Interviewer: The target is the protein annotated as a tetracycline repressor TetR C-terminal domain-containing protein, from Pseudonocardiaceae, possibly just one domain of it: MKPGSDPVSPELREGIALLAAYLLSSGRRLLEETPGYALYRLLEGARRALELLETAGEATPDLVAVRSQLDGVVFGPPADRDFATLLDNLCAGLVTALTQPDTAAEPAP

The starting binder is a nanobody, numbered sequentially along its chain: QVQLVESGGGLVQAGGSLRLSCAASGRTFGIYAMGWFRQAPGKEREFVAVVLLQLGITDYAHSVKGRFTISRDNAKNTVYLQMNSLKPEDTAVYYCAVQRMRDGDFTYDYWGQGTQVTVSS

Folding the sequences together gives this model.
Amino acid sequence: MKPGSDPVSPELREGIALLAAYLLSSGRRLLEETPGYALYRLLEGARRALELLETAGEATPDLVAVRSQLDGVVFGPPADRDFATLLDNLCAGLVTALTQPDTAAEPAP
Amino acid sequence: QVQLVESGGGLVQAGGSLRLSCAASGRTFGIYAMGWFRQAPGKEREFVAVVLLQLGITDYAHSVKGRFTISRDNAKNTVYLQMNSLKPEDTAVYYCAVQRMRDGDFTYDYWGQGTQVTVSS
Repeated sequence: MKPGSDPVSPELREGIALLAAYLLSSGRRLLEETPGYALYRLLEGARRALELLETAGEATPDLVAVRSQLDGVVFGPPADRDFATLLDNLCAGLVTALTQPDTAAEPAP
Repeated sequence: QVQLVESGGGLVQAGGSLRLSCAASGRTFGIYAMGWFRQAPGKEREFVAVVLLQLGITDYAHSVKGRFTISRDNAKNTVYLQMNSLKPEDTAVYYCAVQRMRDGDFTYDYWGQGTQVTVSS
């Protein structure tokens, strides 16, 4: 078991609860919104999840890169995008980040 | 600060067409959608159409569906409203607005000055 077997910090616990609240309120609003808003809400949710890992000191450089790409989509200038390709690339980047040995998130011995 | 300039309004006969433009300038980062609203004299401002700028997905008020088409040109920070089969009840001041996310909700936070559309019978 990693050294992080202690209880999560109060700050991380609150961040996760706030992310859950964001996702639930987003679902409630999607019942009435134009369907395309769902994609924006999901991208922001994913961005917030990765931001939590960074704030907790648990994000690898590859995870930070995925969050940075999400920043560009969510907060950057509007651009014509192939969202199917964008989402496929983001998912692949996330899977790659999660399947590599996590050497950057653990303290060196 | 975003600035919005509408153009293309005017007088047209029923059954005719007009194309409105709205150009955004200034701080355009973080704009998710742009929309058109209209306000007839003595009435409340009502939604007409919206386009999600990066997705290209559109939505319309029921009263204009099939007659109006919203589109965007992201390179020019501009949206258009093609208005076909115009009716006298389409007479109004047409406003462009930008939408950003605020506290998990999409909020129209900047509005143009409006352009008059008058449809004569």

How does it sit?

Designer: All three binding loops engage. CDR1 meets the target's Val74 to Pro77, CDR2 reaches from its Thr34 across Tyr40 to Phe83, and CDR3 lies against its helical residues Arg29, Tyr37, Arg41 and Glu44. These structures are computed, and each edit's effect is inferred from the predicted interface rather than measured. Each trial is compared with the parent, the best design so far.

Interviewer: What does Gln54→Glu do in CDR2?

Designer: Gln54 hydrogen-bonds with the target's Tyr40, Arg81 and Val73 backbone, and packs against Pro78, Arg81 and Phe83. The edit comes out ahead in the prediction and is kept. Glu54 forms a salt bridge with Arg81 and bonds to Tyr40 and the Ala79 backbone. Pairing opposite charges probably outweighs the few contacts lost nearby.

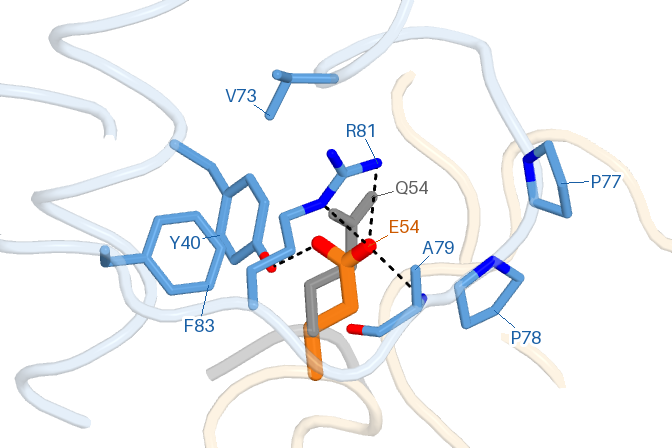
Gln54→Glu near the target's Tyr40, Ala79 and Arg81, with the old side chain gray, the new one orange and target residues blue. Each close-up shows one of several predicted models, with close polar atoms joined by dashes; the text goes by what most predictions agree on, which may be fewer bonds.

Interviewer: And Gly30→Thr/Asp59→Glu?

Designer: Gly30, in CDR1, makes backbone hydrogen bonds with the target's Phe75 and Gly76, while Asp59, in CDR2, bonds to its Thr34. The calculation strongly disfavors the pair, and no reliable binding arrangement emerges. A branched threonine could disturb the backbone pairing, or a longer acid could overshoot Thr34, but the effects can't be separated.

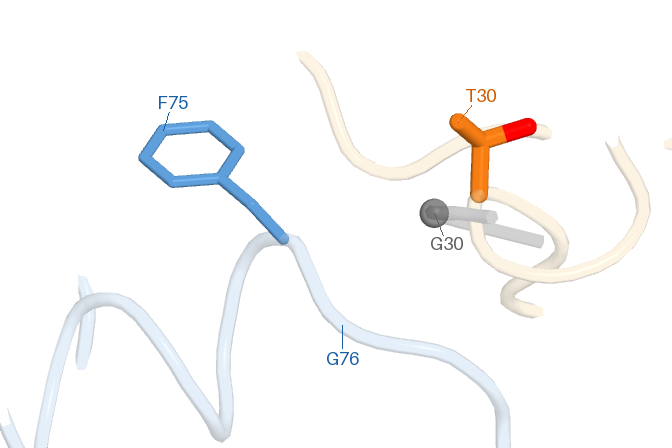
Gly30→Thr, overlaid on the parent's pose, beside the target's Phe75 and Gly76.

Interviewer: How about Leu52→Gln/Asp105→Trp?

Designer: Leu52, in CDR2, rests on the target's Gly36 and Tyr37. Asp105, in CDR3, forms salt bridges with its Arg29 and Arg41. This variant falls far behind in the prediction, and its placement is uncertain. It makes a hydrophobic contact polar and removes a charge partner, so either edit could be responsible.

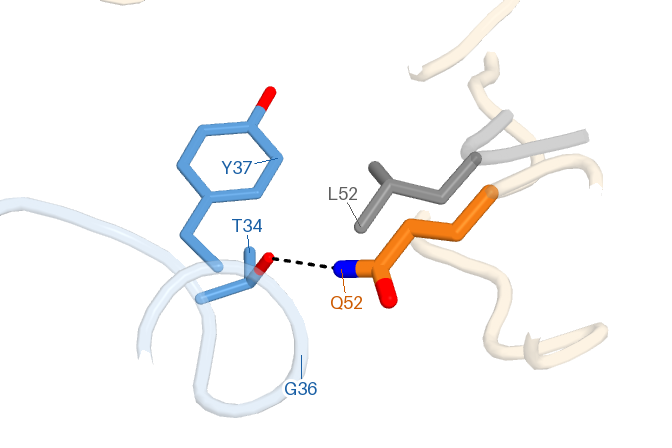
Leu52→Gln beside the target's Thr34, Gly36 and Tyr37.

Interviewer: What happens with Met101→Phe in CDR3?

Designer: Met101 lies against the target's Tyr40 and Glu44. The edit is computed to be unfavorable. Phe101 keeps Glu44 but trades Tyr40 for Val74, and the binder's Gly30 loses its bond to Phe75. The rigid ring may fit less easily than flexible methionine.

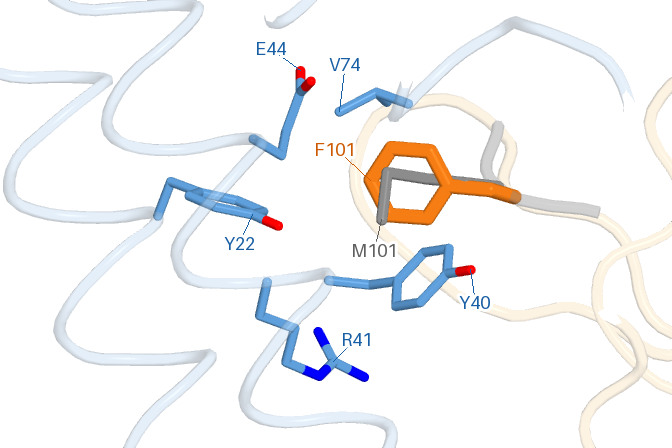
Met101→Phe among the target's Tyr40, Glu44 and Val74.

Interviewer: Take Glu54→Gln/Gln99→Phe.

Designer: Glu54 holds the salt bridge to the target's Arg81, and Gln99, in CDR3, packs against and hydrogen-bonds to its Tyr37. Together the edits are strongly disfavored by the calculation, leaving no trustworthy pose. The starting design docks with Gln54, so I suspect mainly Phe99, which is bulkier and cannot make that hydrogen bond.

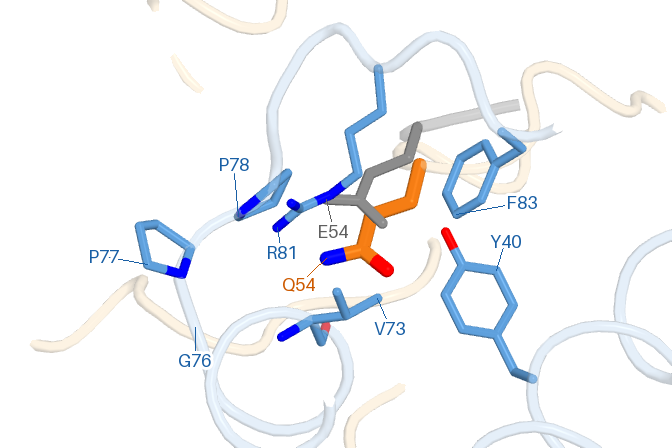
Glu54→Gln, overlaid on the parent's pose, near the target's Tyr40, Arg81 and Phe83.

Interviewer: Where does Tyr32→Val/Leu55→Met lead?

Designer: Tyr32, in CDR1, contacts the target's Tyr40 and Val74 and bonds to the Val74 backbone. Leu55, in CDR2, sits among its Gly36, Leu39, Tyr40 and Phe83. The combination is computed to be favorable, and both edits carry forward. Val32 keeps only Tyr40, while Met55 retains all of leucine's partners. A smaller residue at 32 or a more pliable one at 55 may ease the fit, though neither can be credited alone.

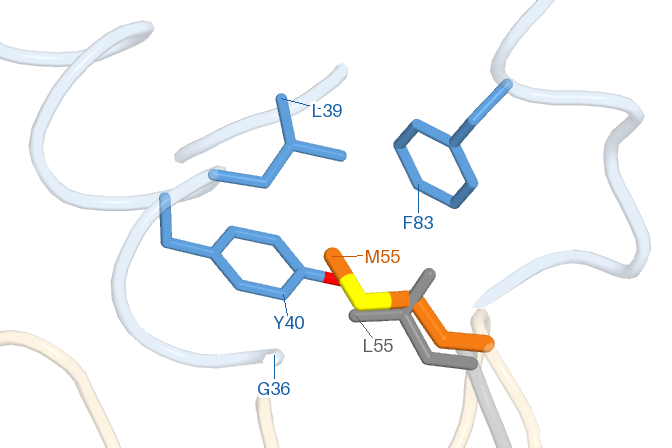
Leu55→Met among the target's Gly36, Leu39, Tyr40 and Phe83.

Interviewer: What about Gln99→Ile?

Designer: Gln99 still bonds to and leans on the target's Tyr37. The edit comes out behind in the prediction. Ile99 preserves the packing without the hydrogen bond, and the binder's Gly104 loses a backbone bond to Arg41. That suggests the polar amide is useful here.

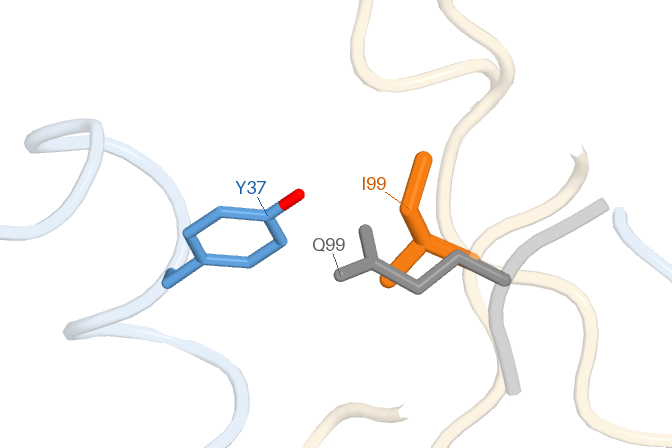
Gln99→Ile next to the target's Tyr37.

Interviewer: And Leu52→Phe?

Designer: Leu52 covers the target's Gly36 and Tyr37. The calculation disfavors this edit by a wide margin. Phe52 keeps both contacts and adds Tyr40, but the binder's Asp59 loses its hydrogen bond to Thr34. Glycine lets a partner come very close to the helix, and the larger ring may shift CDR2 out of position.

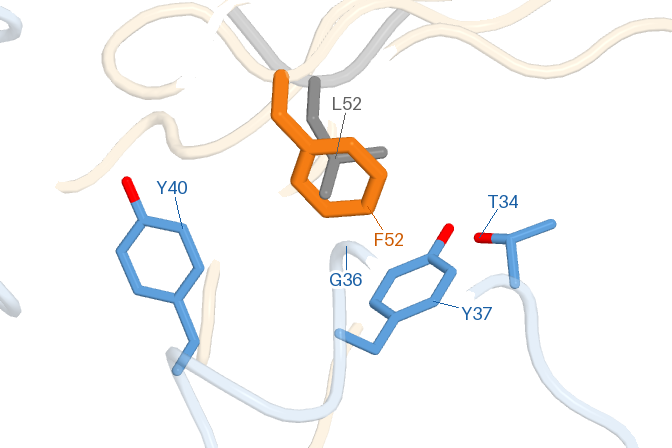
Leu52→Phe near the target's Thr34, Gly36, Tyr37 and Tyr40.

Interviewer: How does Glu54→Arg fare?

Designer: Glu54 pairs with the target's Arg81 and bonds to Tyr40 and the Ala79 backbone. Reversing its charge is computed to be unfavorable. Arg54 keeps the Tyr40 bond and finds new ones to the backbone of Gly76, Pro77 and Arg81. However, it puts a positive charge near Arg81, and those bonds apparently don't repay the lost salt bridge.

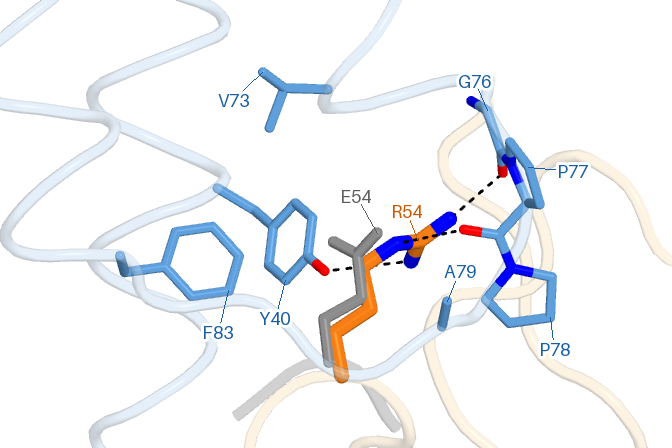
Glu54→Arg near the target's Tyr40, Gly76, Pro77 and Ala79.

Interviewer: Consider Gly30→Ala/Gln99→Leu.

Designer: Gly30 pairs with the target's backbone at Phe75 and Gly76, and Gln99 bonds to its Tyr37. The variant lands behind the parent in the prediction. Ala30 retains the backbone bonds, whereas Leu99 only packs against Tyr37. Losing that hydrogen bond echoes the isoleucine trial, although alanine may contribute too.

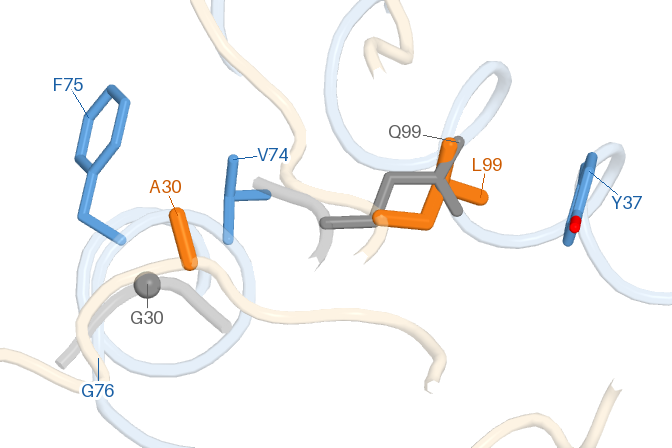
Gly30→Ala/Gln99→Leu with the target's Tyr37, Phe75 and Gly76.

Interviewer: What does Ile57→Val do?

Designer: Ile57, in CDR2, only grazes the target's Thr34 and Gly36. The edit comes out about level in the prediction, so the parent stays. Val57 is just as peripheral, which probably explains why one carbon fewer matters so little.

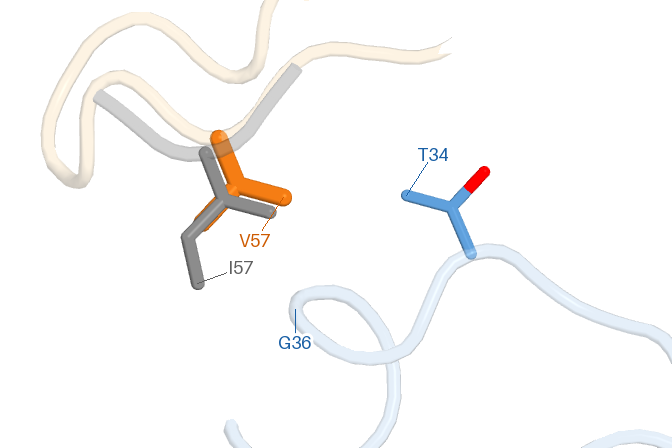
Ile57→Val near the target's Thr34 and Gly36.

Interviewer: And Phe106→Ile in CDR3?

Designer: Phe106 nestles against the target's Tyr37, Tyr40 and Arg41. Replacing it is computed to be strongly unfavorable. Ile106 no longer reaches Tyr40, and the binder's Gly104 loses backbone bonds to Tyr22 and Arg41. The broad ring likely both fills this site and steadies the loop.

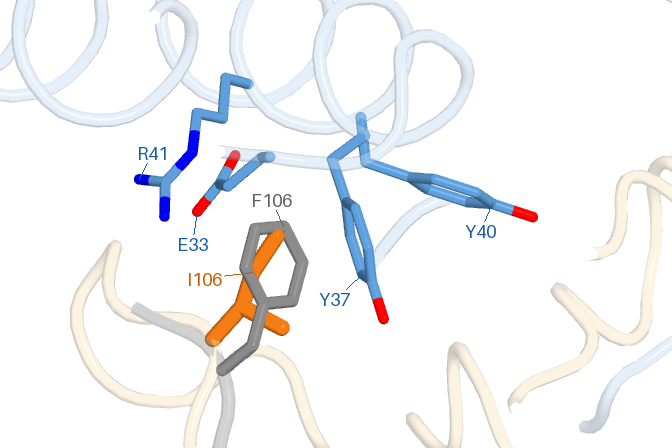
Phe106→Ile among the target's Tyr37, Tyr40 and Arg41.

Interviewer: How about Asp59→Tyr?

Designer: Asp59 touches and hydrogen-bonds to the target's Thr34. The edit is heavily disfavored by the calculation, with no dependable pose to inspect. Tyrosine may simply be too large. The earlier variant containing Glu59 is consistent with a need for a short side chain, though it carried another edit.

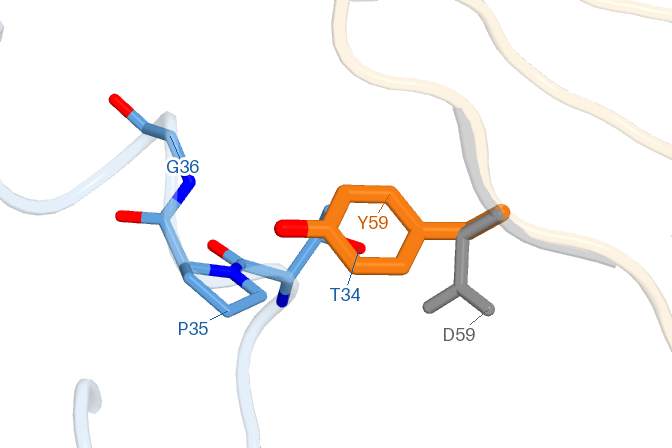
Asp59→Tyr, overlaid on the parent's pose, beside the target's Thr34, Pro35 and Gly36.

Interviewer: What happens with Ile31→Trp in CDR1?

Designer: Ile31 makes only glancing contact with the target's Pro78. The calculation favors the edit, and it joins the parent. Trp31 packs against that proline. Aromatic faces suit proline rings, so the fuller contact is a plausible reason.

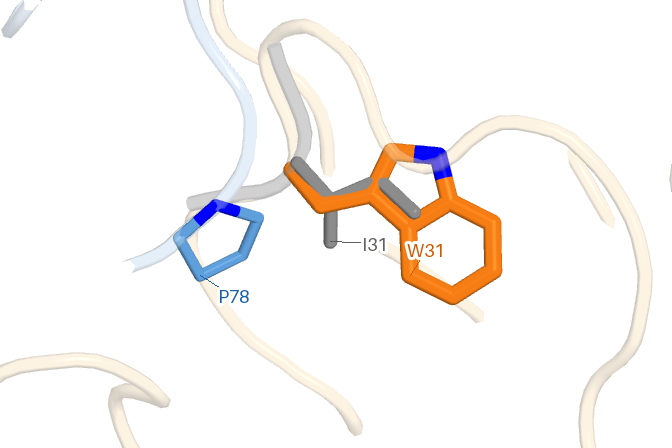
Ile31→Trp beside the target's Pro78.

Interviewer: And Met55→Ser?

Designer: Met55 occupies the patch formed by the target's Gly36, Leu39, Tyr40 and Phe83. Serine comes out behind in the prediction. It scarcely reaches Phe83 and loses the rest, presumably leaving this hydrophobic surface unfilled.

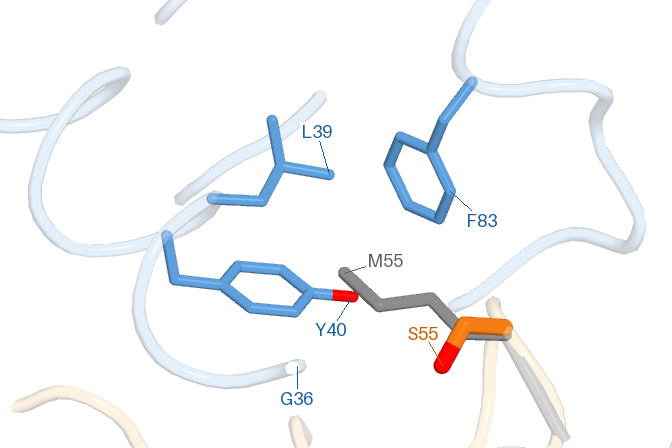
Met55→Ser near the target's Gly36, Leu39, Tyr40 and Phe83.

Interviewer: What does Phe29→Asp do in CDR1?

Designer: The binder's Phe29 rests on the target's Pro77. This edit is computed to be favorable and is retained. Asp29 merely brushes Phe75, Gly76 and Pro77, so the contacts don't explain the gain.

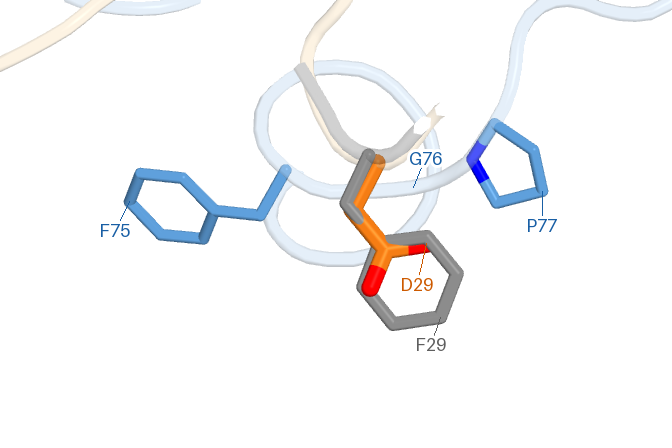
Phe29→Asp near the target's Phe75, Gly76 and Pro77.

Interviewer: How about Glu54→Trp?

Designer: Glu54 has its salt bridge to the target's Arg81, bonds to Tyr40 and Ala79, and packing against Pro78 and Phe83. Tryptophan is disfavored by the calculation. It settles instead among Leu39, Tyr40, Leu43, Val73, Val74 and Phe83. The salt bridge disappears and the binder's Met55 loses Gly36 and Tyr40, which probably costs more than the new packing provides.

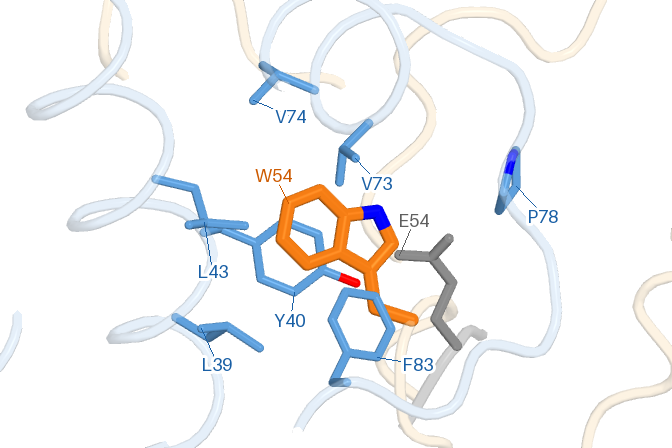
Glu54→Trp among the target's Leu39, Tyr40, Leu43, Val73, Val74 and Phe83.

Interviewer: Which design is best overall?

Designer: The one carrying Phe29→Asp/Ile31→Trp/Tyr32→Val/Gln54→Glu/Leu55→Met. It comes out far ahead of the start in the prediction, with a confidently modelled interface: QVQLVESGGGLVQAGGSLRLSCAASGRTDGWVAMGWFRQAPGKEREFVAVVLLEMGITDYAHSVKGRFTISRDNAKNTVYLQMNSLKPEDTAVYYCAVQRMRDGDFTYDYWGQGTQVTVSS

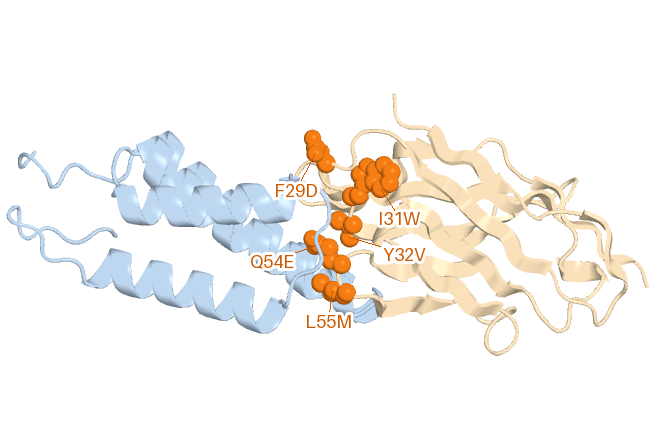
The final complex, with the target pale blue, the binder pale orange and side chains that differ from the start shown as orange spheres.

Interviewer: So what does this target want from a binder?

Designer: The predictions favor well-fitted hydrophobic side chains around the target's Gly36, Tyr37 and Tyr40. On the binder, that means leucine at 52, methionine at 55, flexible methionine at 101 and an aromatic ring at 106, with tryptophan at 31 covering the target's Pro78. Valine at 32 is favored together with Met55, and aspartate at 29 for reasons that remain unclear.

They also favor specific polar partners: Glu54 for the target's Arg81, Gln99 for its Tyr37 and Asp59 for its Thr34. The binder's Asp105, facing Arg29 and Arg41, and Gly30, pairing with the target's backbone, look worth keeping, though neither is tested alone. Position 57 tolerates a small trim.

The predictions argue against aromatic rings at 52, 59 or 101, smaller side chains such as serine at 55 or isoleucine at 106, hydrophobic replacements at 99, and giving up the negative charge at 54, even in exchange for more contacts.